The starting design is an antibody Fv modelled against the sulfur carrier subunit of molybdopterin synthase from hard ticks (Ixodidae).

Target: MPGWLSVRLLLFANARELAGTSEASLIVPAVLRDVDELKQIIFAAHPKLATLEHSAVIAVNESYIEPGVEVTLRQGDEVAFIPAISGG

Starting design: VH: EVQLVESGGNLVQPGGSLRLSCEVSGFTISKYDMSWVRQAPGQGLEWLSIIDRNGRTGYAESVKDRFTISRPDSKNTLYLQMNSLRAEDTGTYFCARPPQPYTDDKDVWGQGTTVTVSS VL: DIQMTQSPSSLSASVGDRVTITCQASQDIYKLLNWYQQKPGKAPKLLIYGASKLQTGVSSKFSGSGSGTHFTLTISSLQPEDIATYYCQQLSEGSSSFGGGTKVEIK

In silico complex, binder last:
């Protein structure tokens, strides 16, 4: 279905610190080409998170998203932005 | 420069058909959602249809099964095929690139093309 | 289909007045609501997306608020260039619709 969705963006560790919140609403398309497109939407909404682009992983409803796979979302999904805590 | 130019509006009898075109310059149409919106004389805006960047389509109930949105890959042009036209379809038809959230890309609208359905 | 009830249908206010326009959705649309301005003889122009987010290049005199079913557009200080009809638009998955519009005039 075409159109926009509203999802819950959950921000952990230094992502929370950079964004200034632990949770935010995020407007997304229902279908995304891959997880990198979802990251770019997150960075457009929260620019300071872009410094974590290469170290962060995304989980949707507690499931990690594989690179290169089409991402399908639903209204109210929980999108977790999870930076690497050590190393990096 | 980003620009949308509609054409194909005309006088047509009830029950007739018409195809509107929207020629796009300044961006690749297949990378964006595209939409049709109409406005009857002196009335408000009415959303009609959308095609998303993945080719999925949506329609207002008032035009579902009579109107078809399309964008052939090779033409950078959006179309609206209108069949079984009625007097209530009279109005100005805009094509639009809807807003994308969180981006500097603005919504873009054409100037509109006028469709009159009367005997 | 989601019905959008916009009020008032028209208003007249003085230069410098704070103007408030509302939209009510027939069901929960979260924050999936945009506000547009349309001047006579022109195509519409986006002001606010996602209920409250100001579009790039739009004056900060415009602000939006709300979520769920009740939404508000505010013009902080009305000026002659703000004479227009304003529309809300819901963008829930699978469909869209506009409110009936609010025509804003200067006394």
């Amino acid at each position: 279905m075409p159109g926009w969705l509203s999802v819950r963006l959950l921000l952990f560790a230094n992502a929370r610190e950079l964004a200034g919140t632990s949770e935010a609403s995020l407007i997304v398309p229902a279908v995304l080409r891959d997880v990198d497109e979802l990251k770019q939407i997150i960075f457009a909404a929260h620019p300071k998170l872009a410094t974590l682009e290469h170290s962060a992983v995304i989980a949707v409803n507690e499931s990690y998203i594989e690179p290169g796979v089409e991402v399908t979302l639903r209204q109210g999904d929980e999108v977790a932005f999870i930076p690497a805590i050590s190393g990096g | 420069e980003v620009q949308l130019v509609e054409s194909g509006g005309n006088l047509v009898q009830p029950g007739g058909s018409l195809r509107l075109s929207c020629e796009v310059s300044g961006f690749t149409i297949s990378k964006y959602d595209m939409s049709w919106v109409r406005q009857a004389p002196g009335q408000g805006l009415e959303w009609l249809s959308i095609i998303d960047r993945n080719g999925r389509t949506g329609y207002a109930e008032s035009v579902k099964d009579r109107f078809t949105i399309s964008r052939p890959d090779s033409k950078n042009t959006l179309y609206l095929q209108m069949n079984s036209l009625r007097a209530e379809d009279t109005g100005t038809y805009f094509c639009a690139r809807p807003p994308q959230p969180y981006t500097d890309d603005k919504d873009v609208w054409g100037q509109g093309t006028t469709v009159t359905v009367s005997s | 289909d989601i019905q959008m009830t916009q009020s008032p249908s028209s208003l007249s206010a003085s230069v410098g007045d704070r103007v408030t326009i509302t939209c009510q959705a027939s069901q929960d649309i979260y924050k999936l609501l945009n506000w547009y301005q349309q001047k006579p003889g022109k195509a519409p122009k986006l002001l606010i997306y996602g209920a409250s987010k100001l579009q790039t290049g739009v004056s900060s005199k415009f602000s939006g608020s709300g979520s769920g079913t009740h939404f508000t557009l505010t013009i902080s200080s009305l000026q002659p260039e703000d004479i227009a009809t304003y529309y809300c638009q819901q963008l829930s998955e699978g469909s869209s619709s506009f409110g009936g519009g609010t025509k804003v005039e200067i006394k």

The structures and the changes in binding all come from a model's predictions, with nothing measured at the bench. Numbering is sequential along each chain; H: and L: mark the heavy and light chains, and unprefixed residues are the target's.

The Fv gathers around the target's N-terminus and the strand carrying I27. L:L32, L:N34, L:L91 and H:P101 surround W4, while H:I50 and H:D52 rest against P2, which makes a backbone hydrogen bond with L:G94. H:Y102 lies between that strand and a helix, touching L26, I27, I41, A44 and A45 and hydrogen-bonding to the I27 backbone. H:R53 forms a salt bridge with E37, close to the like charge of R33.

The first variant combines N to F at position H:54, K to I at position L:31 and L to F at position L:91, and comes out far ahead in the prediction. Where the asparagine grazed V31, H:F54 lies against V31 and R33. L:I31 packs on S25 and I27, the latter of which the lysine only brushed, and L:F91 reaches I27 as well as W4. More nonpolar surface is probably buried, though the credit cannot be divided. This becomes the reference.

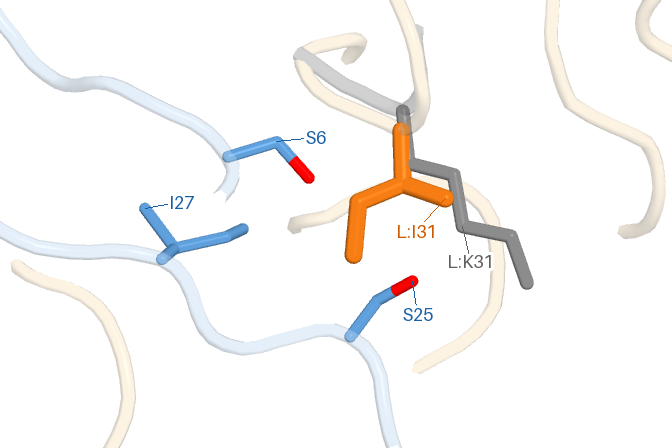
K to I at position L:31 beside S6, S25 and I27, with the old side chain gray, the new one orange and the target blue. Throughout, dashed lines are the polar contacts of just the one model drawn; some don't hold up in repeat predictions, and the text doesn't count them.

F to I at position H:54 with L to Y at position L:32 is far inferior by the score. H:I54 keeps V31 but loses R33. The tyrosine gives up I27, reaching P2, Q75 and the S6 backbone instead, and the pose shifts, breaking the reference's hydrogen bond from H:D33 to W4. The ring may be too large for the leucine's place.

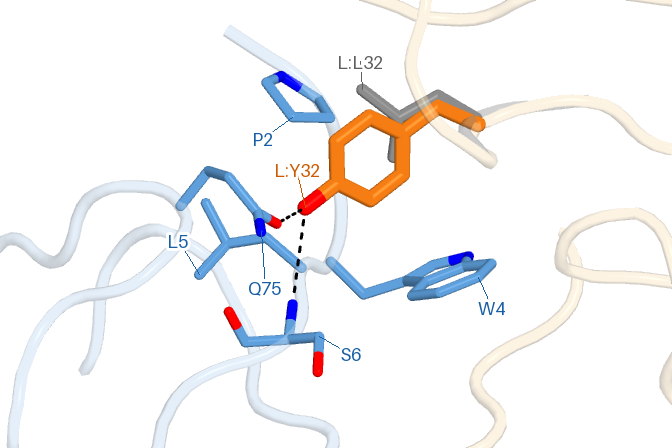
L to Y at position L:32 with P2, W4, L5, S6 and Q75, the old binder laid onto the new pose.

Next come F to Y at position H:54, L to P at position L:32 and F to H at position L:91, which are predicted to diminish binding sharply. The model cannot place the Fv with confidence, so there are no new contacts to read. Two of the replaced side chains covered W4 and I27, and a proline and a polar histidine plausibly do that less well.

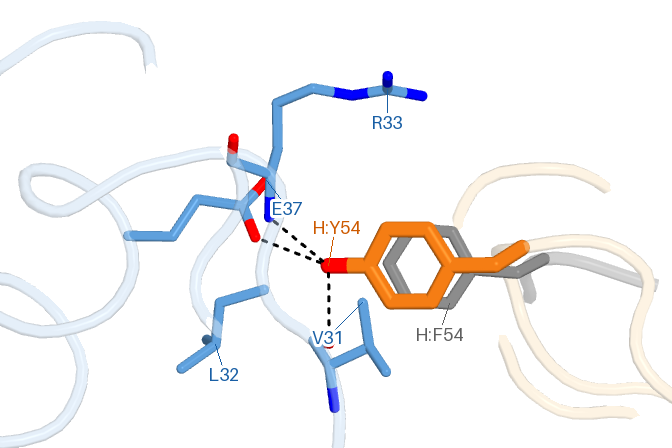
F to Y at position H:54, with V31, L32, R33 and E37.

A variant with T to S at position H:57, Y to F at position H:102 and S to T at position L:92 comes out behind in the prediction. Without the hydroxyl, H:F102 loses the bond to the I27 backbone and packs only on I41, suggesting that the bond seats the ring. L:T92 also drops the serine's hydrogen bond to Q75, while H:57 stays marginal.

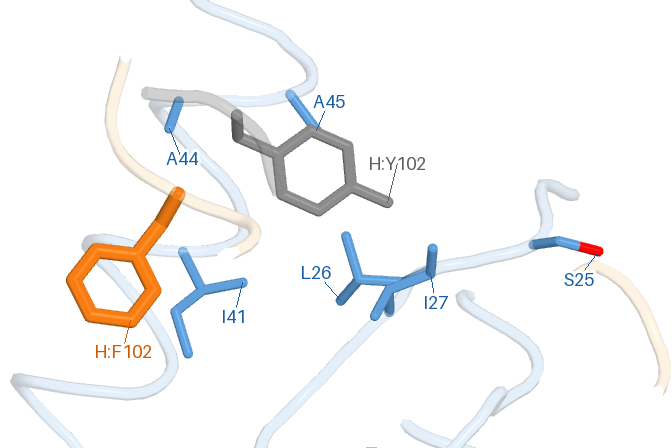
Y to F at position H:102 among L26, I27, I41, A44 and A45.

Pairing R to F at position H:53 with F to L at position L:91 puts the design far behind in the prediction. No reliable pose emerges. A phenylalanine cannot form the salt bridge to E37, and the leucine did not reach I27 in the starting design; either could matter.

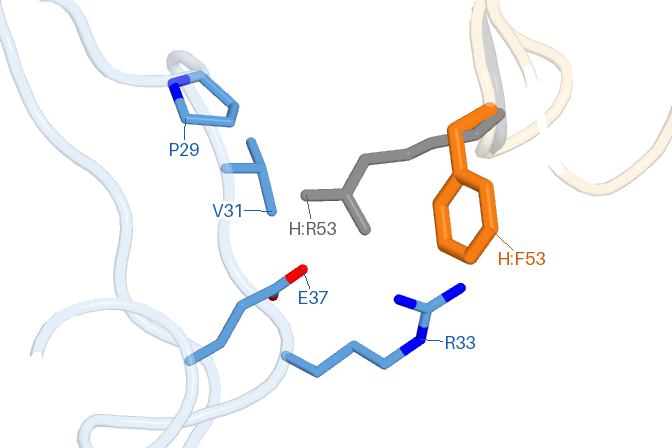
R to F at position H:53 near P29, V31, R33 and E37, laid onto the earlier pose.

With I to V at position H:50, F to W at position L:91 and S to I at position L:92, the design is inferior by the score. H:V50 sits closer against P2, but the tryptophan trades I27 for G3, and L:I92 cannot hydrogen-bond to Q75. The H:D33 bond to W4 also goes, so the extra bulk may be disturbing the fit around W4.

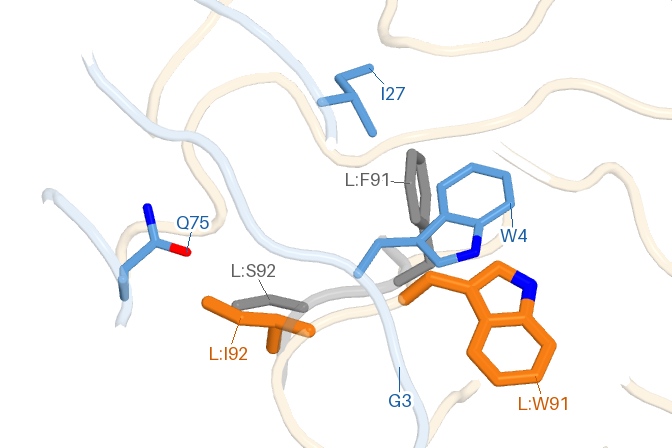
F to W at position L:91 and S to I at position L:92, with G3, W4, I27 and Q75.

D to R at position H:52 and Y to T at position L:30 are together predicted to diminish binding greatly. The long arginine meets G3 in place of P2, and the short threonine keeps S6 but loses Q75. L:G94 no longer bonds to P2 and L:L32 leaves W4, as though the N-terminus had been dislodged.

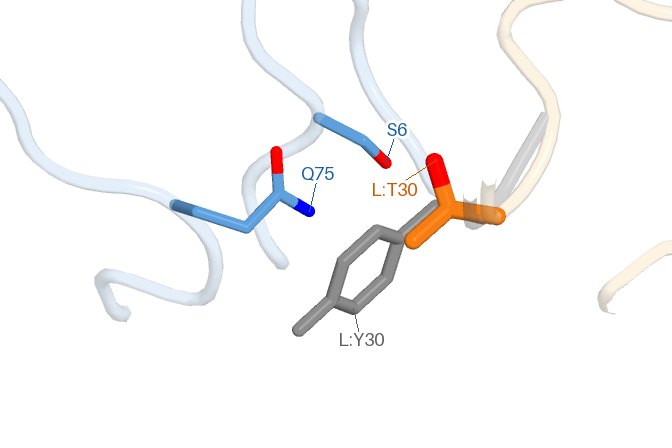
Y to T at position L:30, beside S6 and Q75.

R to E at position H:56, T to I at position H:57 and I to D at position L:31 leave the design about level in the prediction. H:E56 keeps P2 but gives up M1 and V31, and H:57 still just skims P2. L:D31 hydrogen-bonds to S6 and S25 while staying against I27, so this site can accommodate a polar group. Gains and losses may cancel, and the reference stays.

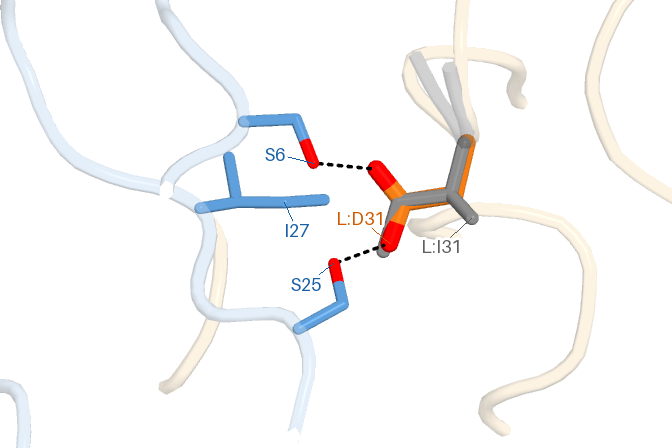
I to D at position L:31, with S6, S25 and I27.

The variant carrying P to V at position H:101 and L to V at position L:32 comes out behind in the prediction. L:V32 keeps the leucine's partners, and H:V101 adds V28, P29 and I41 to W4 and I27. Yet H:D33 loses W4 and H:Y102 loses L26. Perhaps the proline's rigidity shapes the heavy chain's third loop in a way extra contacts cannot replace.

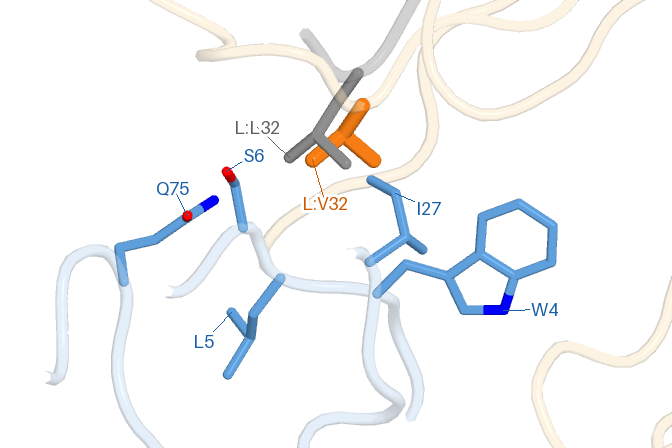
L to V at position L:32, among W4, L5, S6, I27 and Q75.

Combining R to N at position H:56 with P to A at position H:101 is far inferior by the score. The complex has no dependable pose. Both side chains shrink, plausibly uncovering M1, P2 and V31 at one site and W4 and I27 at the other.

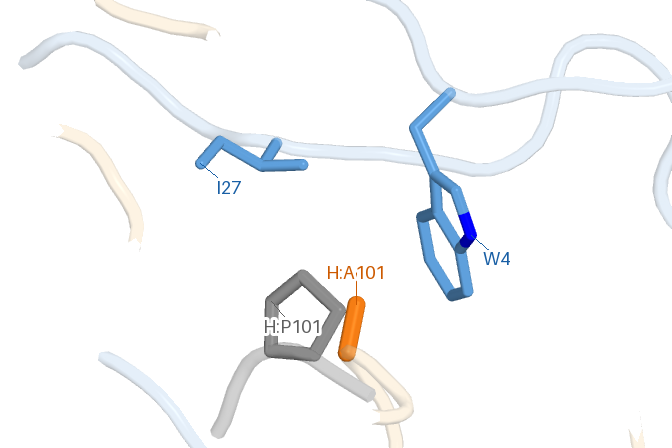
P to A at position H:101 beside W4 and I27, laid onto the earlier pose.

Y to T at position H:102, E to Y at position L:93 and G to A at position L:94 are predicted to diminish binding. L:Y93 engages M1, G3, L5, A30 and the W4 backbone, much more than the glutamate did, and L:A94 preserves the bond to P2. But H:T102 touches only A44, and H:D33 loses W4. The missing ring at H:102 is the likeliest cost.

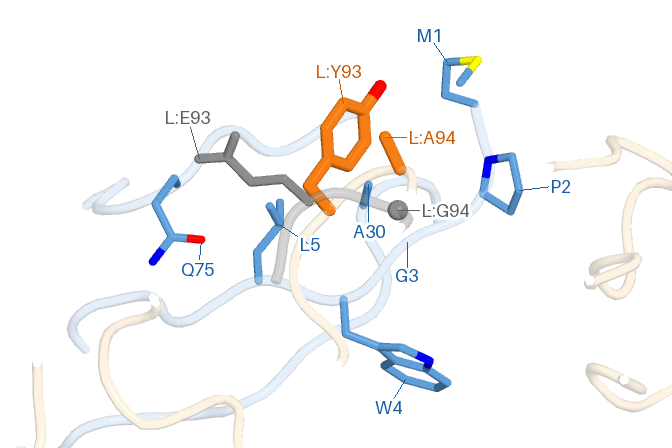
E to Y at position L:93 and G to A at position L:94, with M1, P2, G3, W4, L5, A30 and Q75.

Y to F at position H:102, now with I to L at position L:31, is inferior by the score. The ring again lacks the backbone bond, this time settling on P29 and I41. L:L31 only grazes the strand, and L:F91 loses I27 too, so contact with I27 thins on several sides.

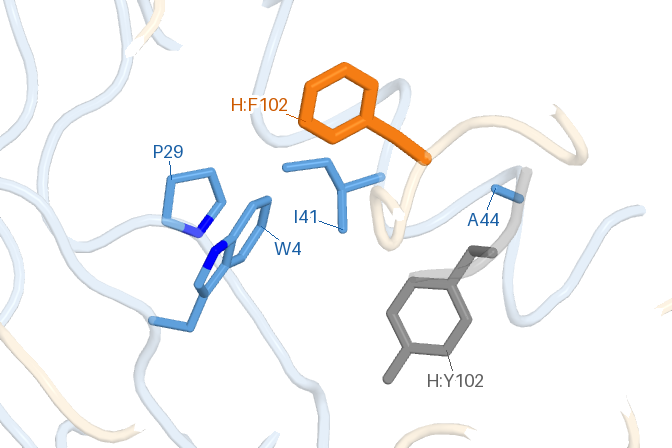
Y to F at position H:102 with W4, P29, I41 and A44, the old binder laid onto the new pose.

T to I at position H:57 with Q to K at position H:100 is predicted to boost binding. The contacts do not explain why. H:I57 remains at the fringe of P2, and H:K100 touches W4 less than the glutamine did. H:F54 picks up the target's L32, but it also did so in variants that fell behind. Both mutations are carried into the new reference.

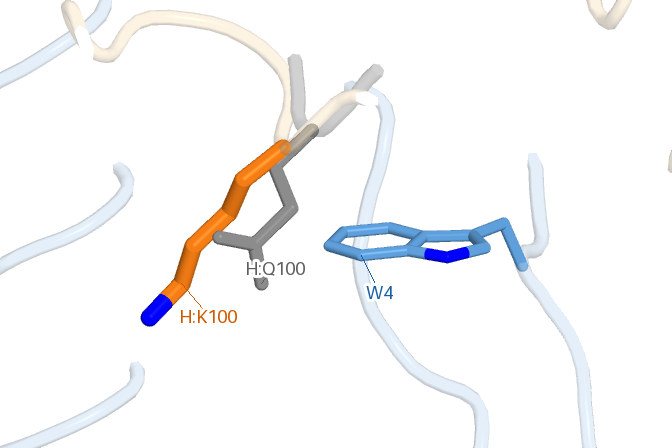
Q to K at position H:100, next to W4.

D to E at position H:33, D to R at position H:52 and Y to R at position L:30 come out far behind in the prediction. Little visibly breaks: H:E33 still bonds to W4, H:R52 touches P2 and G3, and L:R30 keeps S6 and Q75, though H:R56 loses M1. Both variants with H:R52 fare very poorly, possibly because it crowds another positive charge beside H:R53 and H:R56.

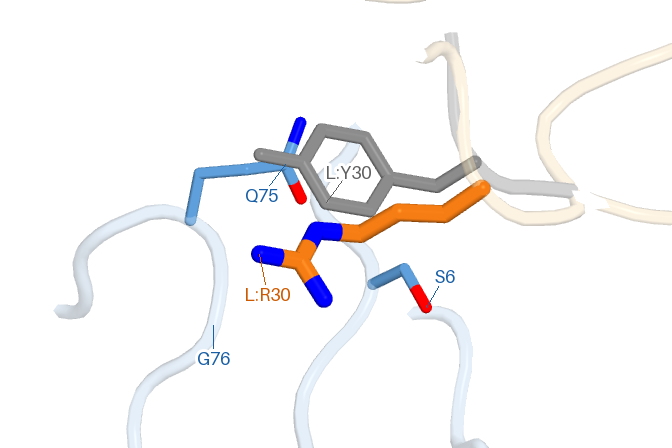
Y to R at position L:30, with S6, Q75 and G76.

A variant with D to G at position H:33, P to V at position H:101 and I to E at position L:31 is inferior by the score. Glycine forfeits the W4 hydrogen bond, while H:V101 keeps W4 and I27 and L:E31 gains bonds to S6 and S25. H:Y102 swaps L26 and the I27 backbone for W4, P29 and E37, again suggesting that the neighbouring proline helps aim it.

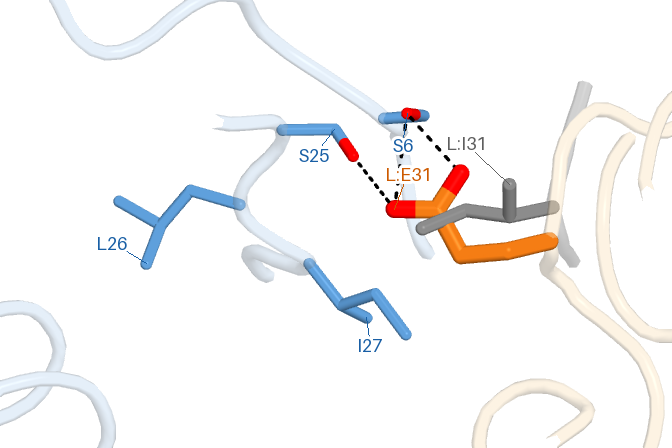
I to E at position L:31, with S6, S25, L26 and I27.

G to K at position H:58 plus Y to W at position L:30 is predicted to diminish binding. The tryptophan covers S6 and Q75 as the tyrosine did, and H:58 hardly meets P2 either way, so the contacts leave the drop unexplained.

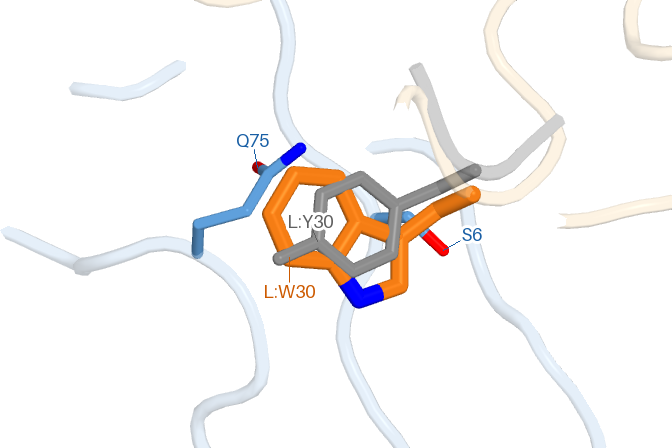
Y to W at position L:30, beside S6 and Q75.

R to Q at position H:53, R to Q at position H:56 and Y to I at position H:102 put the design far behind in the prediction. The model finds no convincing placement. Removing the E37 salt bridge, the arginine along the N-terminus and the tyrosine's ring and hydroxyl probably takes away too much at once.

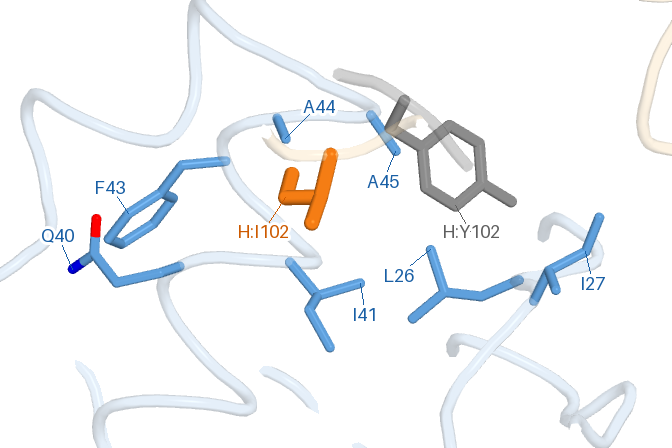
Y to I at position H:102 with L26, I27, I41, A44 and A45, laid onto the earlier pose.

The best design is therefore the reference carrying H:F54, H:I57, H:K100, L:I31 and L:F91. It comes out far ahead of the start in the prediction, with a moderately confident interface.

Final design: VH: EVQLVESGGNLVQPGGSLRLSCEVSGFTISKYDMSWVRQAPGQGLEWLSIIDRFGRIGYAESVKDRFTISRPDSKNTLYLQMNSLRAEDTGTYFCARPPKPYTDDKDVWGQGTTVTVSS VL: DIQMTQSPSSLSASVGDRVTITCQASQDIYILLNWYQQKPGKAPKLLIYGASKLQTGVSSKFSGSGSGTHFTLTISSLQPEDIATYYCQQFSEGSSSFGGGTKVEIK

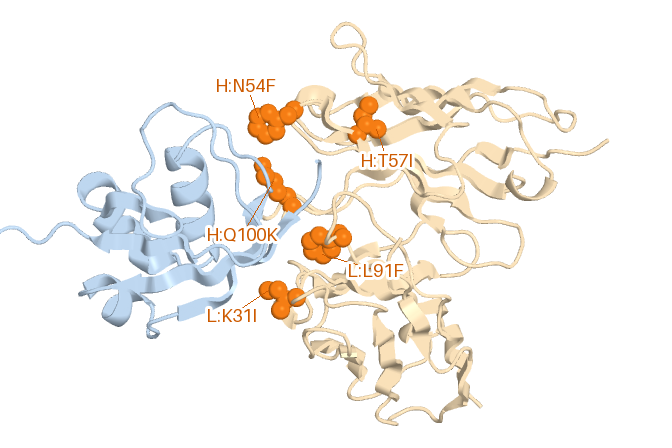
The final complex, target pale blue and binder pale orange, with side chains that differ from the start as orange spheres.

Since every variant mixes mutations, preferences at single positions are inferences. The predictions favor a snug nonpolar cover over W4 and I27, made of proline at H:101, leucine at L:32 and phenylalanine at L:91, with isoleucine at L:31, where aspartate also seems tolerated. They favor tyrosine at H:102, its ring between strand and helix and its hydroxyl available to the I27 backbone, along with phenylalanine at H:54 over V31 to R33 and tyrosine at L:30 over S6 and Q75. The polar links to keep are H:R53 to E37, H:D33 to W4 and the L:G94 backbone to P2. The predictions argue against arginine at H:52, larger rings at L:32 or L:91, and replacing H:P101 or H:Y102, even when new contacts appear in exchange.